Side-chain swaps in a minibinder against gamma-glutamylcyclotransferase

Target, a gamma-glutamylcyclotransferase from Gammaproteobacteria: MTKILKTMHVQFLFVYGSLMRGASLDTHPLLAQHAAYVCAAMWQGRLYRVDYYPGAVKTQTVSDRVHGELYRLHEPGDLLARLDQYEECAPEFPEPTEYVRSKESVVIENGDSVRAWIYLYNWPLVKLERIESGDFRRGG

Starting binder, 68 residues: NFEEEIRRLRREFEEFMEEENERIRRLMEAGGELSEELIFQLLLMQRAFERYFGRKLRELADRAAEEQ

Backbone model:
Amino acid sequence: MTKILKTMHVQFLFVYGSLMRGASLDTHPLLAQHAAYVCAAMWQGRLYRVDYYPGAVKTQTVSDRVHGELYRLHEPGDLLARLDQYEECAPEFPEPTEYVRSKESVVIENGDSVRAWIYLYNWPLVKLERIESGDFRRGG
Amino acid sequence: NFEEEIRRLRREFEEFMEEENERIRRLMEAGGELSEELIFQLLLMQRAFERYFGRKLRELADRAAEEQ
């Protein structure tokens, strides 16, 4: 019971696209006042270019890495509801949505795994260019 | 031709997005309770437009490739 309740209260968010900090290192407006930057992190997956924004998908290849940033959410329910609207995967949007919110394990610099929310790309990958570096800031 | 038109449209889109991001940044600096909700609504609209415009450019590029 207690272990299940802890896993249902995921308090971290992993971002890998436009929600990351830019050169100024200012927190993105959507995250400002709702989340605090923790550290850089990596997730096992592949990154694709979807026009002007990226999409990440899960893979079984252990060497595949998506680079991103880990944030701690002040009030997870409030921000996640806003993010679901922002990514157009809240309940009022028709399925299949372009992105889906998923619980995933991400790896931080010391090798530890952290449970975090991630918005994963959910449409076909046909004709999308893979960002081989796994880093939207470098592949662009 | 299609390629030149696509490049022009992409450049115009990118400039528009940069201007909108700067407007949002200025609203954040001005502050206030009304600003937070307004900024969220602007971000929602910006995201929706980004998806729509991206799909349109992809459709044009696909048609250009088929004509070769």

Two binder helices lay across the site. At one end, target Pro29, Leu30 and Tyr86 offered a nonpolar surface bordered by target Arg82. At the other, the target's loop residues Tyr52 and Tyr53 presented aromatic rings, with acidic groups supplied by target Asp51, Glu87, Glu88 and Glu98. All structures and binding effects were computed, not measured.

Each variant was built on the baseline, the best design up to that point. Residues belong to the binder unless identified as the target's.

1. The variant p.Phe13His/p.Arg47Gln sharply decreased predicted affinity. Phe13, on the first helix, had rested against target Tyr52. Arg47, on the second, had lain against target Tyr53 and Tyr86 and formed a salt bridge with target Glu87. The variant could not be placed reliably, and neither swap could be blamed alone.

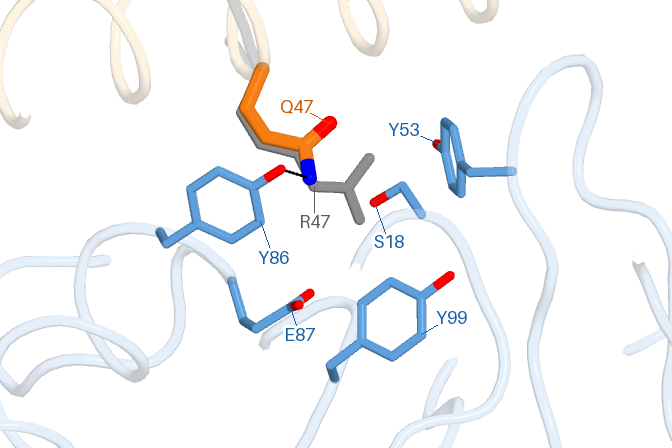
The p.Arg47Gln swap, with the old side chain gray, the new one orange, and target Ser18, Tyr53, Tyr86, Glu87 and Tyr99 blue. Each close-up shows one of several predicted models, with close polar atoms joined by dashes; the text counts only contacts that most of the models share.

2. With p.Arg51Glu, predicted binding was much weaker. Arg51, on the second helix, had touched target Tyr53 and paired with target Glu88 and Glu98. Glutamate put a negative charge beside target Glu88, and the binder shifted. Exchanging attraction for repulsion probably explained the loss.

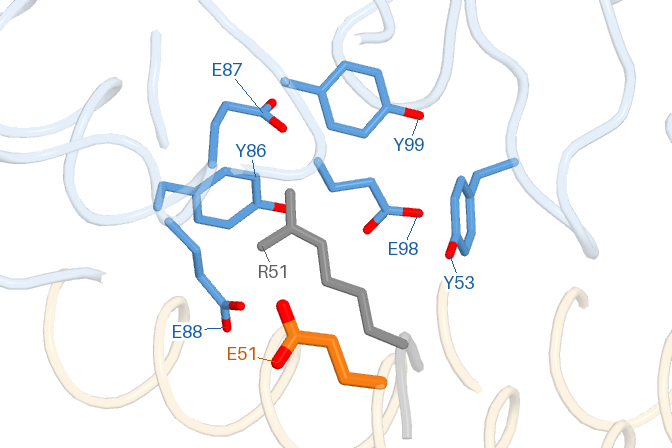
The p.Arg51Glu swap among target Tyr53, Glu87, Glu88 and Glu98.

3. The swap p.Phe40Asp was predicted to diminish binding greatly. From the second helix, the ring had packed against target Leu30, Arg82 and Gln85. Aspartate offered only a salt bridge to target Arg82, while Glu37 lost its own. Nonpolar packing had apparently been given up for no net gain in charge pairing.

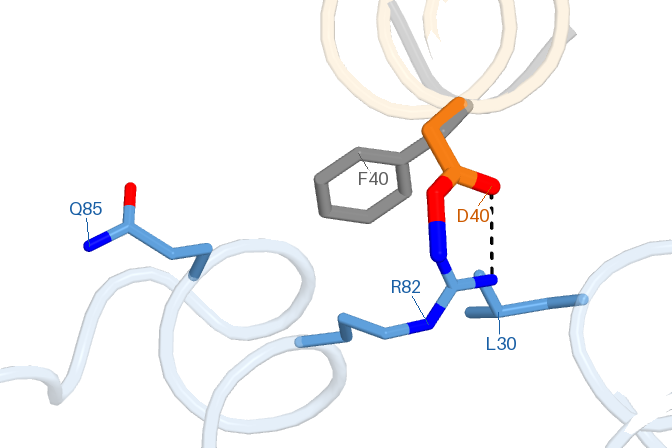
The p.Phe40Asp swap beside target Leu30, Arg82 and Gln85.

4. Predicted affinity was essentially unchanged by p.Gly54Tyr/p.Arg55Tyr. Both original second-helix residues had only grazed target Asp51. Tyr54 reached target Tyr52, whereas Tyr55 found no lasting partner. Phe13 and Glu36 lost contacts, which may have offset the added packing, and the baseline was retained.

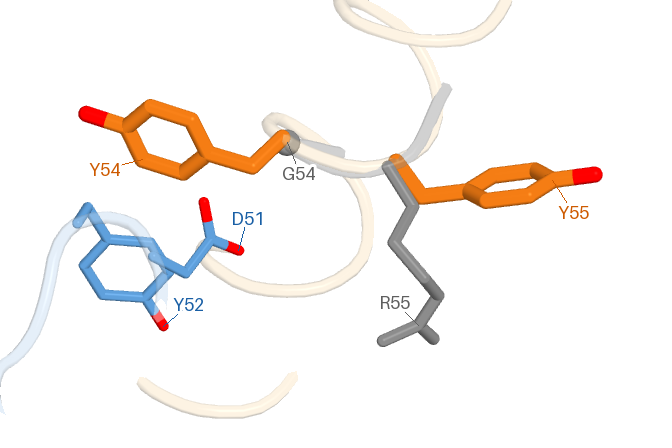
The p.Gly54Tyr/p.Arg55Tyr swaps near target Asp51 and Tyr52, with the old binder overlaid on the new pose.

5. Introducing p.Arg10Met weakened predicted binding. Like arginine, this first-helix methionine lay against target Tyr52, and it added a backbone hydrogen bond. Those contacts did not explain the decline, although elsewhere Leu57 left that ring and Glu29 approached the like-charged target Asp26.

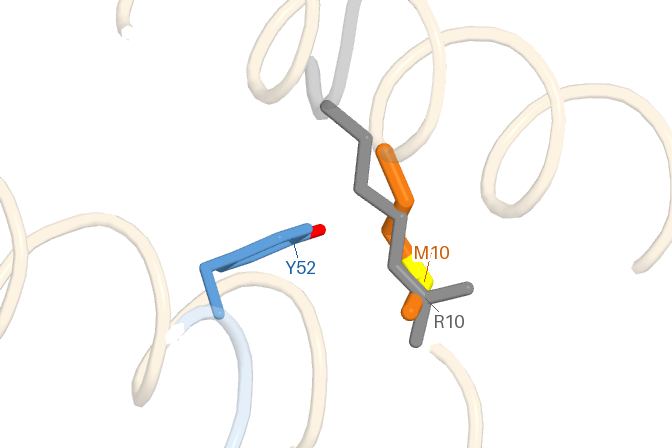
The p.Arg10Met swap next to target Tyr52.

6. The pair p.Leu44Thr/p.Arg47Ala was expected to hurt binding severely. Both smaller second-helix residues still touched target Tyr86, but position 44 lost target Gln85, and position 47 lost target Tyr53 and the salt bridge to target Glu87. Reduced coverage was a plausible cause, with each swap's share unknown.

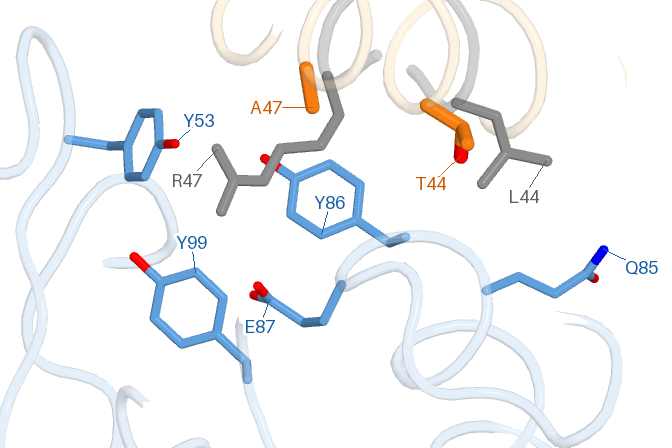
The p.Leu44Thr/p.Arg47Ala swaps facing target Tyr53, Gln85, Tyr86 and Glu87.

7. For p.Leu43Arg/p.Leu44Phe/p.Leu57Arg, predicted affinity fell steeply. Along the second helix, Leu43 had contacted target Pro29, Leu30 and Tyr86; Leu44, target Gln85 and Tyr86; and Leu57, target Tyr52. Adding charge and bulk may have spoiled this largely nonpolar fit, but no trustworthy model of the complex emerged to show how.

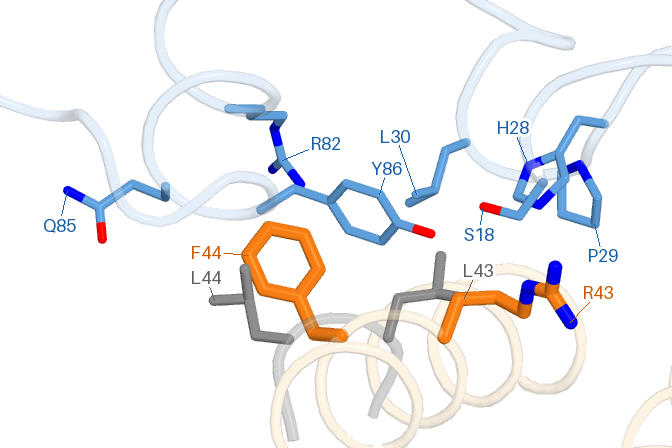
The p.Leu43Arg/p.Leu44Phe swaps with target Pro29, Leu30, Gln85 and Tyr86.

8. Predicted binding was weaker with p.Phe40Glu. Glutamate kept the ring's contacts with target Leu30 and Arg82, though not target Gln85, and took over Glu37's salt bridge to target Arg82. Its extra methylene perhaps made it less damaging than aspartate, yet neither acid matched phenylalanine.

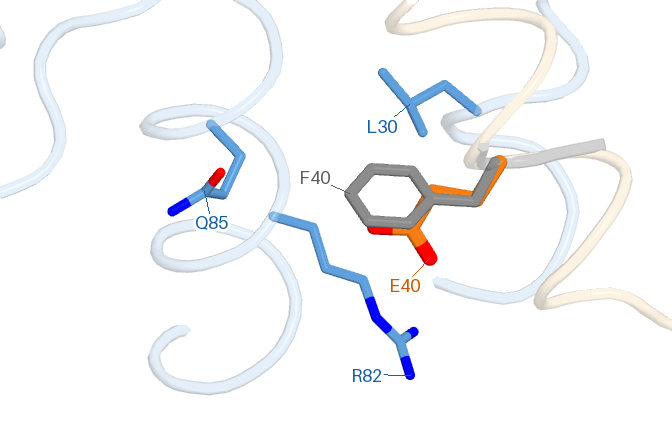
The p.Phe40Glu swap beside target Leu30, Arg82 and Gln85.

9. The swap p.Leu57Tyr left predicted affinity about level and was not kept. Leucine had leaned on target Tyr52, whereas tyrosine made no persistent contact, suggesting that this interaction contributed little.

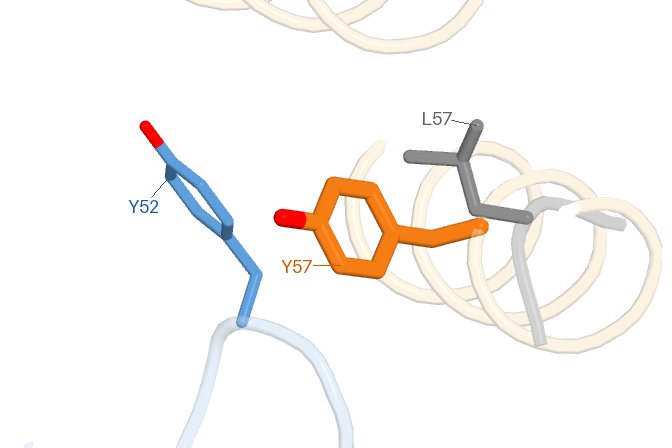
The p.Leu57Tyr swap with target Tyr52.

10. With p.Leu9Val/p.Met28Gln, predicted affinity increased, and both first-helix swaps entered the baseline. Position 9 had no regular target partner before or after, and Gln28 sat against target Pro29 as methionine had. Leu43 gained a contact with target His28, but the contacts offered no clear explanation or way to divide the credit.

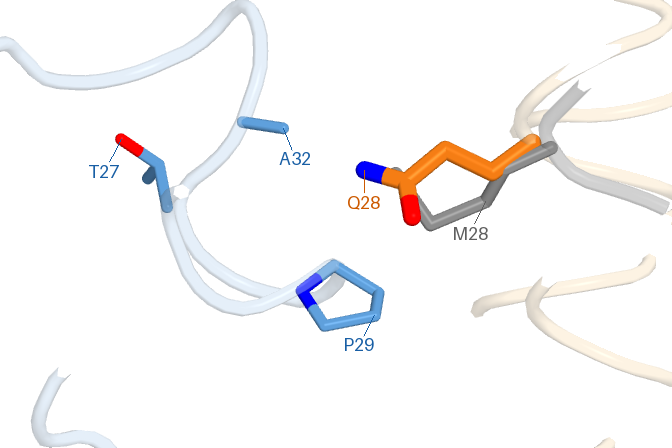
The p.Met28Gln swap near target Thr27, Pro29 and Ala32.

11. On this baseline, p.Arg47Asn was predicted to diminish binding. Asparagine stayed against target Tyr86 and hydrogen-bonded to its backbone, but gave up target Tyr53 and the salt bridge to target Glu87. Arg51 also parted from target Glu88. In these surroundings, the new hydrogen bond seemed insufficient compensation.

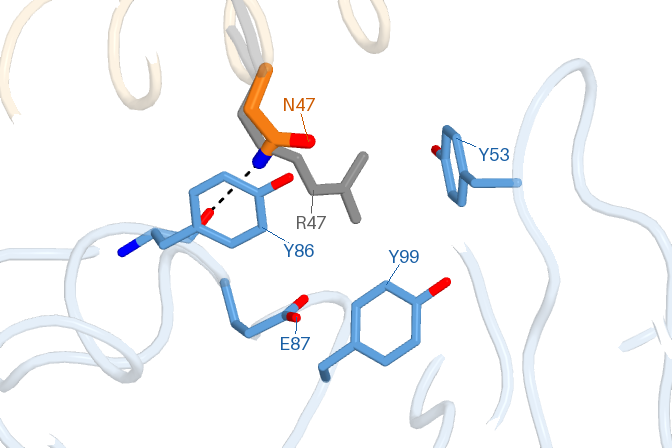
The p.Arg47Asn swap among target Tyr53, Tyr86, Glu87 and Tyr99.

12. Predicted binding hardly changed with p.Phe13Tyr, and the baseline stood. Phenylalanine had packed against target Tyr52, which tyrosine merely brushed. Close packing there appeared dispensable in this design.

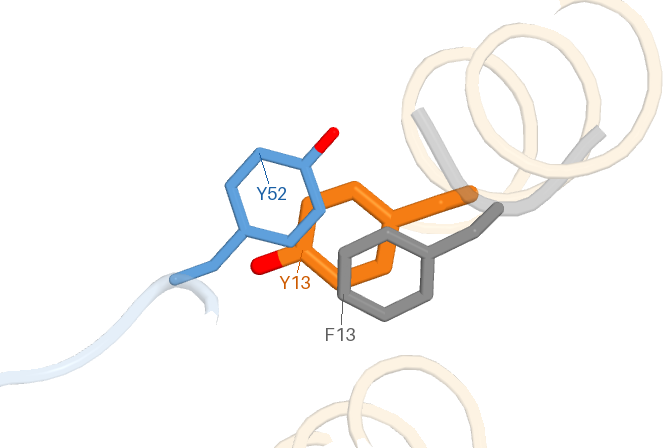
The p.Phe13Tyr swap next to target Tyr52.

13. The swap p.Gly54Ser was predicted to boost binding and was carried forward. Glycine had scarcely reached target Asp51, whereas serine nestled against target Tyr53. Arg10 gained a salt bridge to target Asp51 as Arg58 lost one, and Glu14 gained packing and a hydrogen bond with target Tyr52. A small side chain may have seated both helices better against this loop.

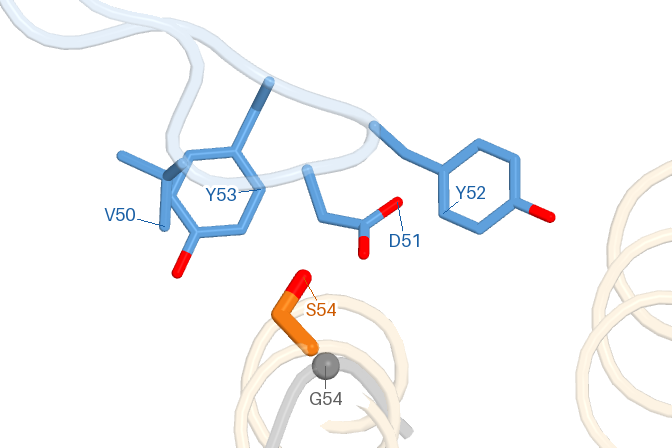
The p.Gly54Ser swap alongside target Val50, Asp51, Tyr52 and Tyr53.

14. Combining p.Arg10Asp/p.Arg47Asn/p.Ser54Gly decreased predicted affinity. Asp10 kept a hydrogen bond to target Tyr52 but could not pair with target Asp51. Asn47 again traded a salt bridge for a hydrogen bond to the backbone of target Tyr86, and Gly54 lost target Tyr53. Any of these changes could have contributed.

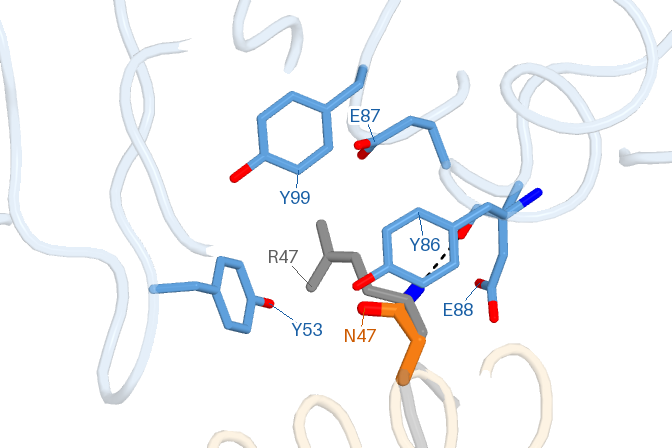
The p.Arg47Asn swap with target Tyr53, Tyr86, Glu87 and Glu88.

15. Predicted binding was far weaker for p.Glu14Trp/p.Ile24Ser/p.Leu57Met. On the first helix, Trp14 touched target Tyr52 without glutamate's hydrogen bond, and Ser24 lost isoleucine's contact with target Pro29, from which Gln28 also withdrew. Met57 lost only glancing contacts. The first helix may thus have loosened in two places, although no swap was isolated.

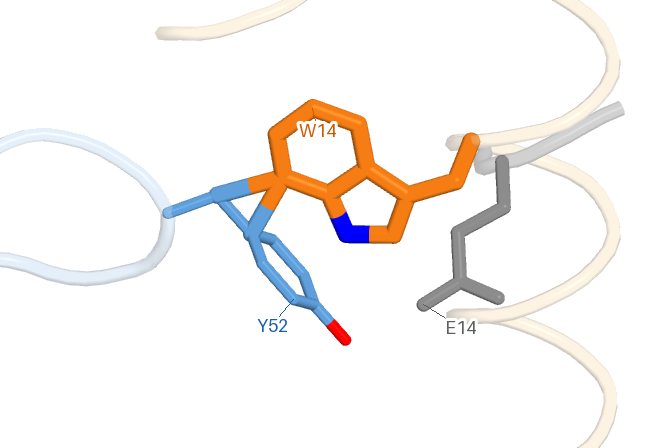
The p.Glu14Trp swap beside target Tyr52.

16. The single swap p.Glu50Arg was expected to hurt binding greatly. This second-helix glutamate had touched target Tyr53, and arginine reached both target Tyr52 and Tyr53. However, Arg47 lost target Tyr53, and Glu14 and Arg51 each lost a hydrogen bond. Placing another arginine beside Arg47 and Arg51 may have caused crowding or repulsion.

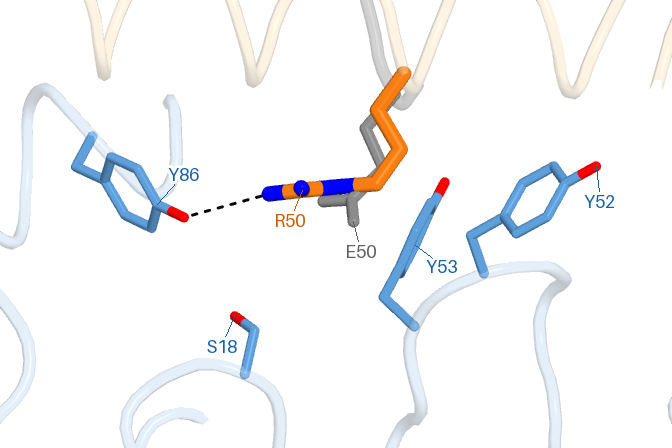
The p.Glu50Arg swap among target Ser18, Tyr52, Tyr53 and Tyr86.

17. With p.Phe13His, predicted affinity stayed about the same, so the baseline remained. Histidine preserved the ring contact with target Tyr52. Glu14 let go of that tyrosine while Phe53 and Leu57 met it, possibly balancing the loss.

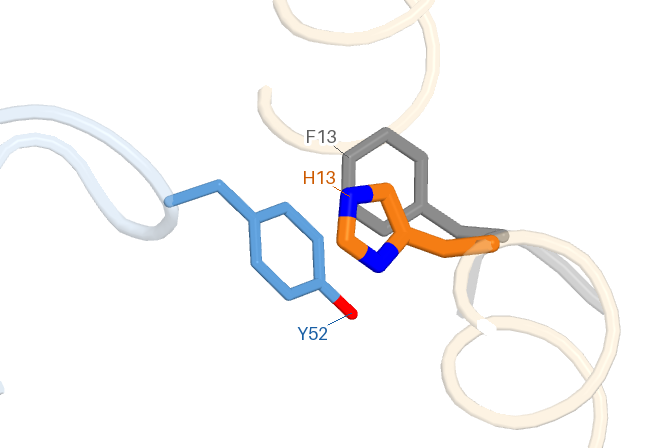
The p.Phe13His swap next to target Tyr52.

18. The combination p.Arg47Asn/p.Glu50Arg/p.Tyr52Glu gave stronger predicted binding and became the baseline. Asn47 exchanged arginine's contacts with target Tyr53 and Glu87 for a hydrogen bond to the backbone of target Tyr86, while Arg50 spanned target Tyr52 and Tyr53. Arg51 lost its salt bridges to target Glu88 and Glu98 but reached target Tyr99. The swaps at 47 and 50 had each been unfavorable alone, so shortening residue 47 may have accommodated the bulk and charge of Arg50. The binder's own residue 52, also on the second helix, had no stable target contact in either form, but its new negative charge could have contributed too.

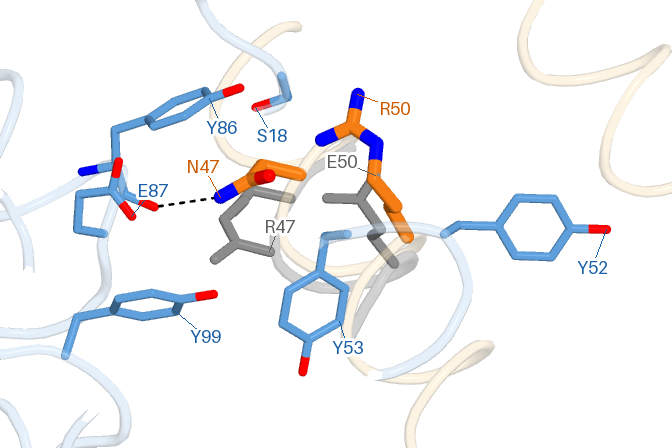
The p.Arg47Asn/p.Glu50Arg swaps facing target Tyr52, Tyr53, Tyr86 and Glu87.

19. Repeated on this baseline, p.Phe13His caused a large decrease in predicted affinity. Histidine still met target Tyr52, but Arg10 and Glu14 both lost their hydrogen bonds to it. A previously tolerated swap had become costly, perhaps because the arrangement around that tyrosine, now including Arg50, was less forgiving.

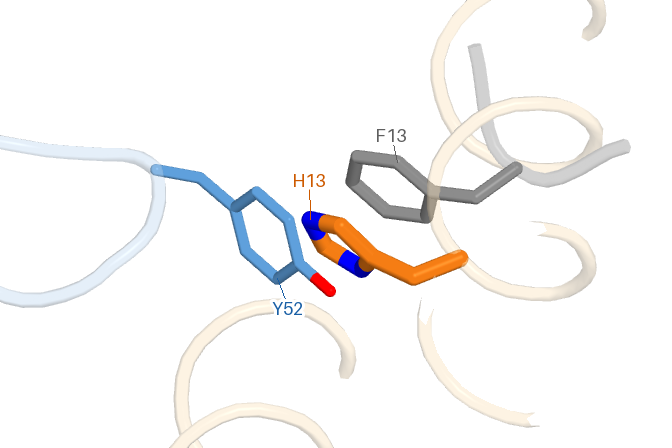
The p.Phe13His swap with target Tyr52.

The best design was variant 18, which carried p.Leu9Val/p.Met28Gln/p.Arg47Asn/p.Glu50Arg/p.Tyr52Glu/p.Gly54Ser. Its interface was modelled with confidence, and its predicted binding was far stronger than that of the starting binder.

Final sequence: NFEEEIRRVRREFEEFMEEENERIRRLQEAGGELSEELIFQLLLMQNAFRREFSRKLRELADRAAEEQ

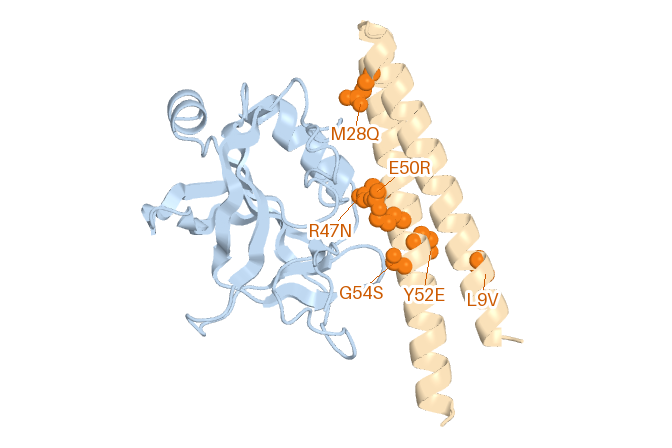
The final complex, with the target pale blue, the binder pale orange and side chains that differ from the start as orange spheres.

Against target Pro29, Leu30 and Tyr86, the predictions favored nonpolar side chains: Phe40 most clearly, with Ile24, Leu43 and Leu44 supported only by combined swaps. Around target Asp51, Tyr52 and Tyr53, they favored Phe13, a small serine at 54, and hydrogen-bonding partners in Arg10 and Glu14. Near the target's glutamates, they favored a positive residue at 51, which finally paired with target Glu87. Further salt bridges in the final model joined Glu36 and Glu37 to target Arg82, Arg55 to target Glu98, and Glu66 to target Lys127.

The predictions disfavored acids at 40 or 51, arginines at both 47 and 50, and histidine at 13 in the final setting. A short polar Asn47 and a long cationic Arg50 were expected to help only when introduced together, alongside binder Glu52, so these neighboring positions were best judged as a group.